Designing a minibinder for a bacterial dehydratase

A lone lysine stands out among the largely hydrophobic residues of this site on 3-hydroxyacyl-ACP dehydratase, a fatty acid synthesis enzyme from a Bacteroidota bacterium. All structures and outcomes here come from computation, not experiment.

Target sequence: MKRISNPKINNEKMLIKGFYKIQKIRSHDSRISASIRLNPDHEVYKGHFPGQPVVPGVIQLQIVKEILEESLGQELHMGKVSSAKYLKIITPEKSGKLQITIDYQKTDEDAYKVNAIIGSGETIFTKVKMILK

Starting binder: MKEFEIDGKRYVALYPNPEEPLKVAEVDEDGNELSSITVFKNGSPLFDGDFELSDEVFQEIIKLL

This is the structural model for those sequences.
């Protein structure tokens, strides 16, 4: 299902309350482009890590899943993470606006083969290949 | 050490060392590790075995970070 870039995004479905908000989401030809804003005051950063907030990689995986779910209107579950390259640490202090690109392909077994990139401007933070089903 | 159960599966949270501040393992009845996820100091996760990151397990991991 194609999603336009506007106010119908349901940020209340997210598992991590208040961690981020989807600002914009677009879908075209099995590619999703989304922008998100991180909440730099989220409680997770008290433990991860004191004095040095870092976006946990496990949350980055979950964000990719949640963006695909929102775009498809379909609940998905984390399958195998075949590749995750955490190229640069993401800190929320920089007002944490991120761009996420998801290329996906439905497989024969009612699952999605997902390739995602998390970046900001020219910077690429993370590249992920995973199965969502 | 924290333990929790989700959908009949037992999990234990471990704190192996400063470079691996959190490990969550699924264990059998005898406490043997079946699968795990390890969170490294830089935020990167490592999956070992067929660790299932369900929504409920994810929520427990977030509480432990």
């Amino acid at each position: 299902m194609k999603r336009i870039s506007n106010p119908k995004i349901n940020n209340e479905k997210m598992l991590i309350k208040g961690f981020y908000k989807i600002q914009k989401i677009r879908s075209h030809d099995s590619r999703i482009s989304a922008s998100i804003r991180l909440n730099p005051d989220h409680e997770v950063y008290k433990g991860h890590f004191p004095g040095q907030p870092v976006v946990p990689g496990v949350i980055q995986l979950q964000i990719v899943k949640e963006i695909l779910e929102e775009s498809l209107g379909q609940e998905l579950h984390m399958g195998k993470v075949s590749s995750a390259k955490y190229l640069k640490i993401i800190t929320p202090e920089k007002s944490g606006k991120l761009q996420i690109t998801i290329d996906y392909q439905k497989t024969d077994e009612d699952a999605y083969k997902v390739n995602a990139i998390i970046g900001s401007g020219e910077t690429i933070f993370t590249k992920v290949k995973m199965i969502l089903k | 050490m924290k333990e929790f159960e989700i959908d009949g599966k037992r999990y234990v949270a471990l704190y192996p060392n400063p470079e691996e501040p959190l490990k969550v393992a699924e264990v059998d009845e005898d406490g043997n590790e079946l699968s795990s996820i390890t969170v490294f100091k830089n935020g990167s996760p490592l999956f070992d075995g067929d660790f299932e990151l369900s929504d409920e397990v994810f929520q427990e991991i977030i509480k432990l970070l």

Mutations always refer to the 65-residue binder. Each candidate is built on and compared with the baseline, the best design so far.

What does Phe47Val do to a binder strand whose phenylalanine rests against target Leu61 and Val81?

Result: The predicted effect is negative, and no reliable bound arrangement emerges. Valine may be too short to reach across these hydrophobic residues.

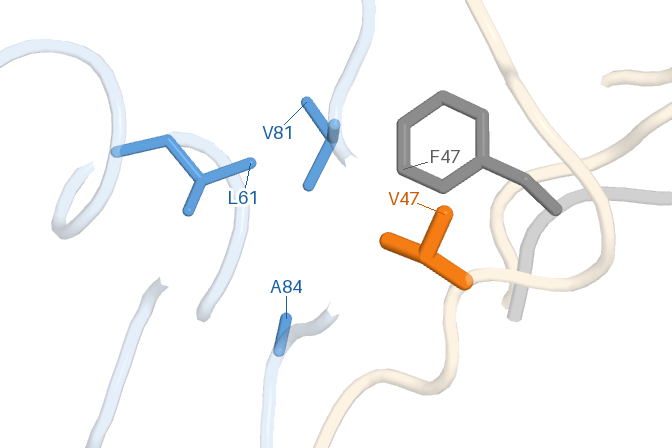
Phe47Val near target Leu61, Val81 and Ala84, with the old side chain gray, the new one orange and target residues blue. The close-ups each come from a single predicted structure, whose polar contacts are dashed; some don't hold up in repeat predictions, and the text doesn't count them.

How does Glu20Lys + Asn42Asp fare, in loops where Glu20 has no stable contact and Asn42 touches target Ile89?

Result: The pair is predicted to be beneficial and enters the baseline. Lys20 makes no stable contact either, and Asp42 still touches Ile89, so contacts neither explain the gain nor single out one mutation.

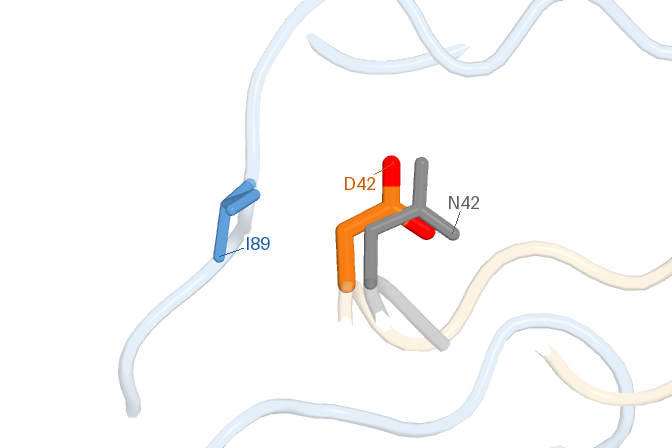
Asn42Asp beside target Ile89.

What follows from Leu53Glu, where a loop leucine lies against target Met78?

Result: The modelled interface deteriorates sharply, leaving no dependable placement. A carboxylate is probably costly to bury against methionine.

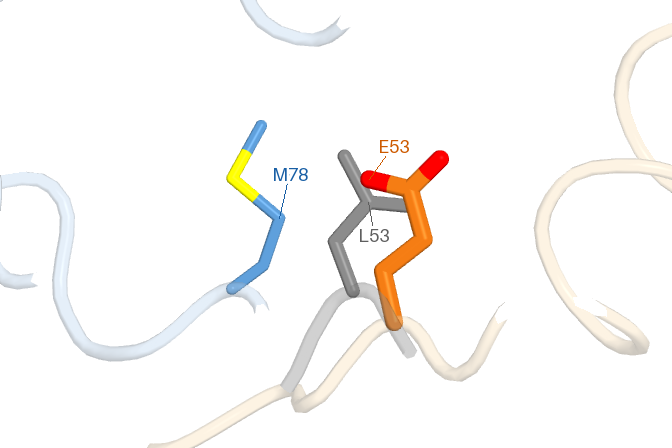
Leu53Glu beside target Met78.

Binder Asp55, on a helix, touches target Leu15 and forms a salt bridge with target Lys65, close to the like-charged target Glu75. What does Asp55Gln do?

Result: It is strongly disfavored by the calculation, which cannot place the binder with confidence. Losing the salt bridge seems to outweigh any relief of repulsion.

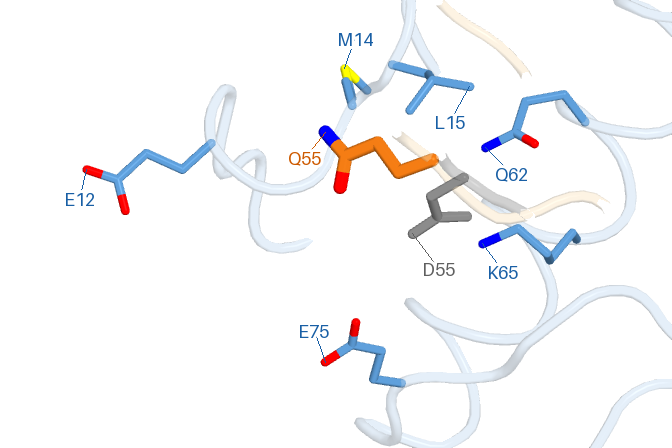
Asp55Gln with target Leu15, Lys65 and Glu75.

What about Glu19Asp + Lys20Tyr, at two loop positions without lasting target contacts?

Result: The pair is predicted to be highly deleterious. Tyr20 and binder Lys41 gain contact with target Phe49, but binder Pro21 loses it, and binder Pro45 loses target Val58. The new packing may displace better packing, though neither mutation is isolated.

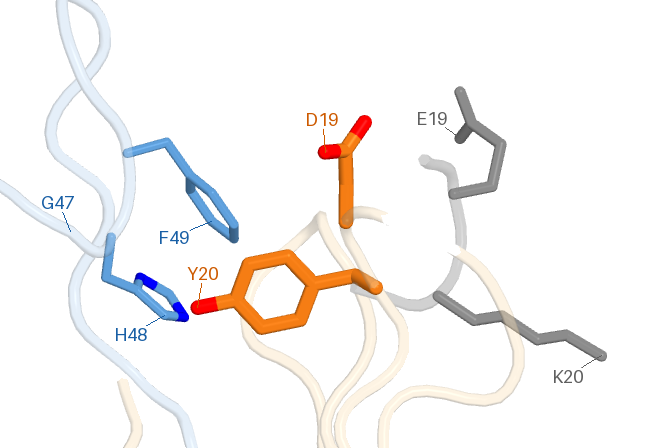
Lys20Tyr + Glu19Asp near target Gly47, His48 and Phe49.

How does Leu53Ile compare, reshaping the side chain that meets target Met78?

Result: It is predicted to be neutral, and the baseline stays. Ile53 keeps Met78, although binder Pro45 loses target Val58. Together with the glutamate, this suggests that hydrophobic character matters more here than branching.

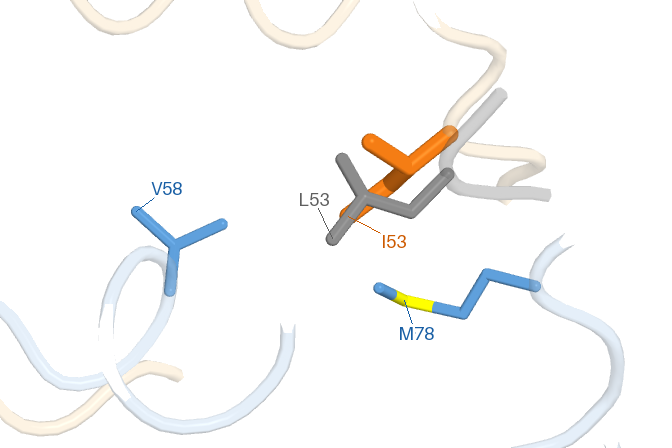
Leu53Ile with target Val58 and Met78.

What happens with Asp55Asn, an amide of similar size to the aspartate touching target Leu15 and Lys65?

Result: The predicted effect is strongly negative. Asn55 keeps Leu15 and hydrogen-bonds to Lys65, which suggests that a neutral hydrogen bond cannot replace the charge pair.

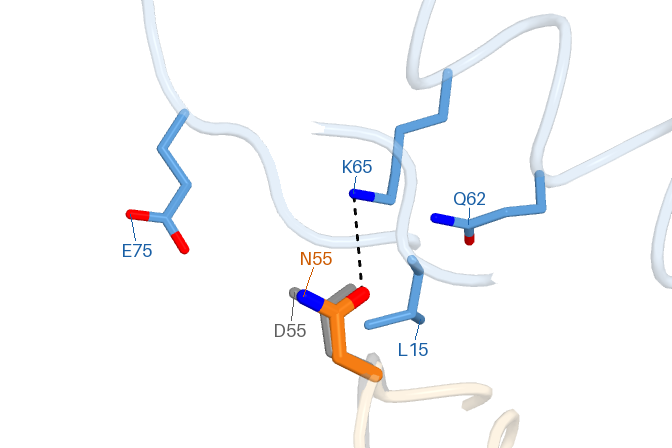
Asp55Asn with target Leu15, Lys65 and Glu75.

Binder Pro45 sits in a strand against target Gly57, Val58 and Tyr86, while Asp55 pairs with target Lys65. How does Pro45Trp + Asp55His fare?

Result: The combination is predicted to be severely damaging, with no trustworthy complex. Tryptophan may be too bulky, but losing the aspartate could suffice.

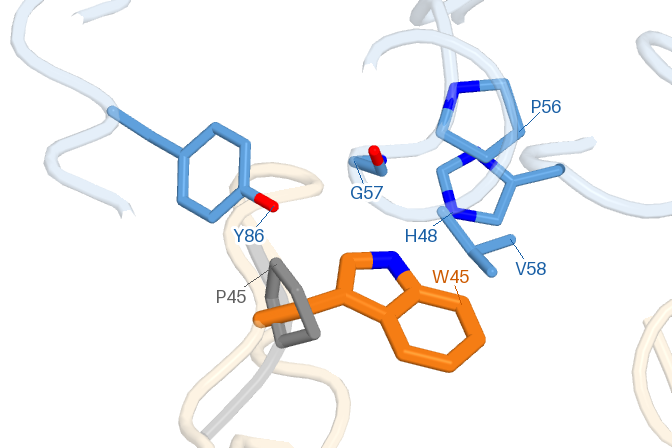
Pro45Trp near target Gly57, Val58 and Tyr86.

On the binder helix, Phe58 contacts target Leu15, Val58, Ile59 and Gln62, and Gln59 touches target Leu15 and hydrogen-bonds to its backbone. What does Phe58Leu + Gln59Ala do?

Result: The modelled interface deteriorates greatly. Leu58 retains only Val58 and Gln62, Ala59 has no stable contact, and binder Asp55 loses Leu15. Reduced packing, the missing hydrogen bond or both could be responsible.

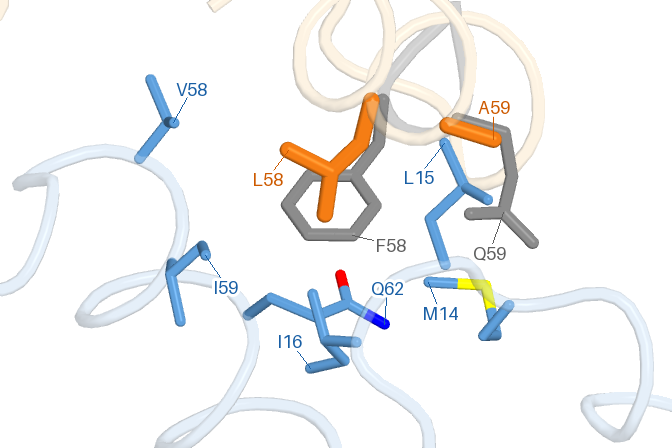
Phe58Leu + Gln59Ala with target Leu15, Val58, Ile59 and Gln62.

What comes of Phe40Tyr + Asp55Asn, where strand residue Phe40 grazes target Phe49 and Asp55 pairs with target Lys65?

Result: The calculation heavily disfavors it. Tyr40 makes no lasting contact, Asn55 keeps only target Leu15, and binder Pro21 loses Phe49. Asp55Asn alone has a similar outcome, so the tyrosine's role is unclear.

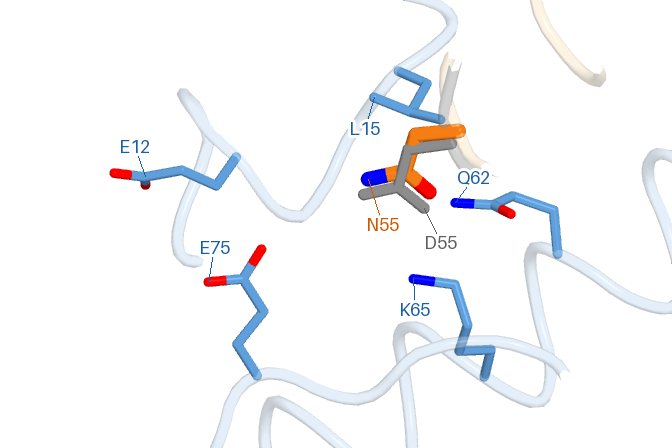
Asp55Asn with target Leu15, Lys65 and Glu75.

What is the effect of Pro45Val, at the strand position facing target Gly57, Val58 and Tyr86?

Result: It is predicted to be highly advantageous and joins the baseline. Val45 keeps all three partners, and binder Leu53 gains target Val58. Valine favors strand geometry and restores a backbone NH, so it may settle this strand, where binder Gly43 starts out hydrogen-bonded to the Gly57 backbone.

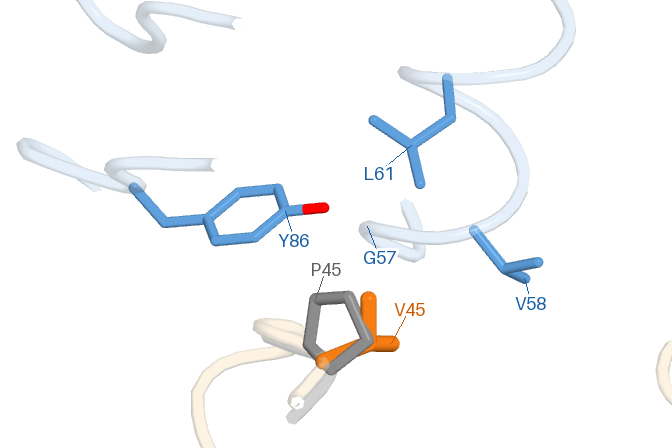
Pro45Val with target Gly57, Val58, Leu61 and Tyr86.

And Pro21Glu, where a loop proline leans on target Phe49?

Result: A large negative effect is predicted. Glu21 finds no stable partner, although binder Lys41 picks up Phe49. Proline probably offers the aromatic ring a rigid, nonpolar surface that glutamate lacks.

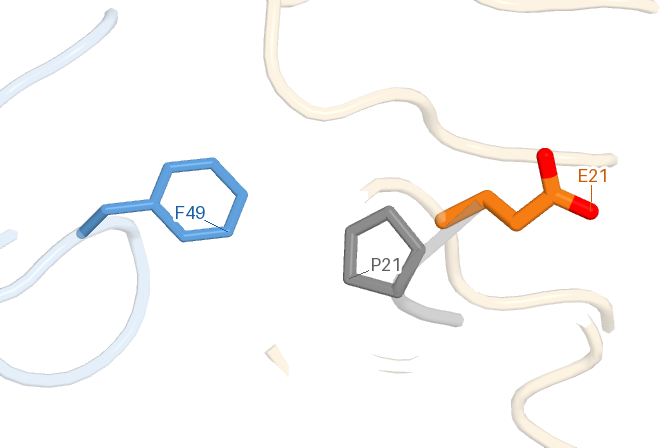
Pro21Glu beside target Phe49.

How does Ile37Thr + Phe47Trp fare, with strand residue Ile37 brushing target Val58 and Phe47 against target Leu61 and Val81?

Result: The pair is predicted to be very damaging. Trp47 keeps both partners, but Thr37 has no lasting contact and binder Leu53 loses Val58. Crowding by tryptophan and poorer packing by threonine are both plausible.

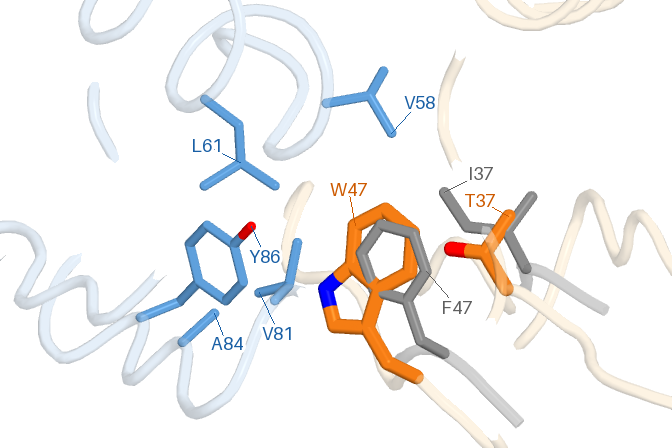
Phe47Trp + Ile37Thr with target Val58, Leu61 and Val81.

What does Leu65Ile do at the binder's C-terminus, where leucine touches target Val44, His48 and Pro56?

Result: The mutation is predicted to be tolerated, with essentially no change, and is not carried forward. Ile65 keeps His48 and Pro56 but loses Val44, a contact that apparently contributes little.

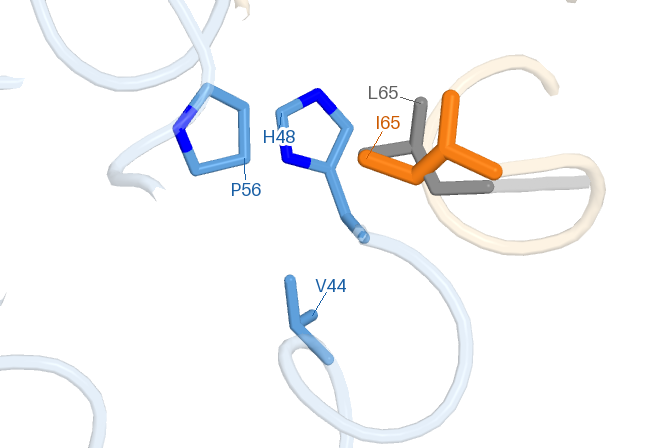
Leu65Ile with target Val44, His48 and Pro56.

What happens with Asp55Phe, which puts a ring in place of the aspartate contacting target Leu15 and Lys65?

Result: The modelled interface deteriorates. Phe55 turns to target Glu12, Lys13, Met14 and Gln62, and binder Glu56 forms a salt bridge with Lys13. Meanwhile, binder Leu53 loses target Val58 and binder Phe58 loses target Ile16. The new contacts seem to compensate only partly for these losses and the broken Lys65 pairing.

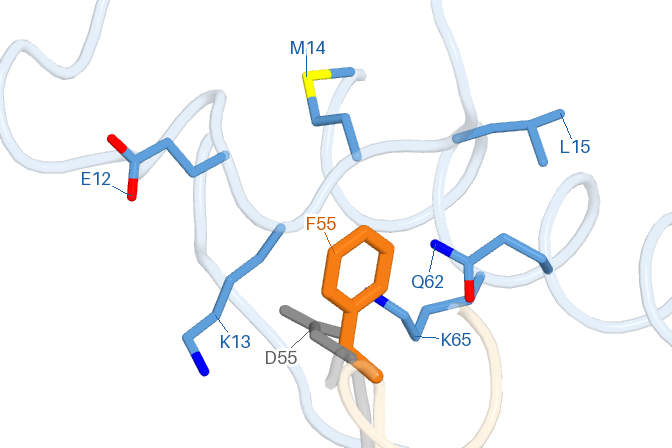
Asp55Phe with target Glu12, Lys13, Met14, Gln62 and Lys65.

Loop residue Lys41 of the binder skims target Phe49, while Phe58 nestles among target Leu15, Ile16, Val58, Ile59 and Gln62. How does Lys41Tyr + Phe58Tyr fare?

Result: It is predicted to be strongly deleterious. Tyr41 packs against Phe49 and Tyr58 keeps all five partners, so contacts do not explain the drop. Burying a hydroxyl at 58 could be costly, but neither mutation is tested alone.

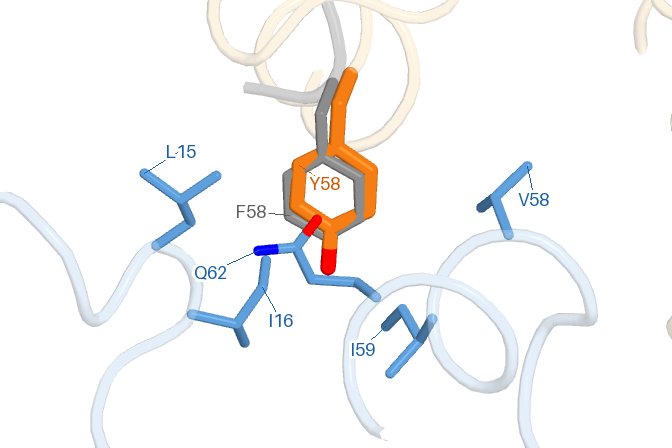
Phe58Tyr with target Leu15, Ile16, Val58, Ile59 and Gln62.

The best design overall carries Glu20Lys + Asn42Asp + Pro45Val. Its interface is confidently modelled and predicted to be far better than the starting one.

Final binder: MKEFEIDGKRYVALYPNPEKPLKVAEVDEDGNELSSITVFKDGSVLFDGDFELSDEVFQEIIKLL

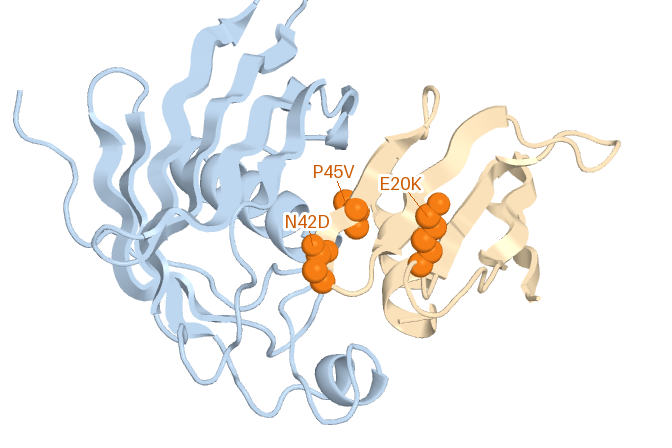
The final complex, with the target pale blue, the binder pale orange and side chains that differ from the start as orange spheres.

For this target, the predictions favor hydrophobic packing anchored by a charge pair. On the binder strand, Gly43 hydrogen-bonds to the backbone of target Gly57, valine is preferred to proline at 45 against target Val58 and Tyr86, and phenylalanine is preferred to valine at 47 against target Leu61 and Val81. On the binder helix, Asp55 is favored opposite target Lys65 over every replacement tried. Phe58 fills the patch around target Leu15, Ile16, Val58 and Ile59, though it is only ever changed alongside another residue.

In the binder loops, the calculations favor proline at 21 against target Phe49, and accept leucine or isoleucine both at 53, against target Met78, and at 65, against target His48 and Pro56. Lys20 and Asp42 are supported only as a pair. The predictions argue against removing the charge at 55, shrinking 47 or placing glutamate at 21 or 53. Candidates that add tyrosine or tryptophan also fare poorly, although each carries a second mutation.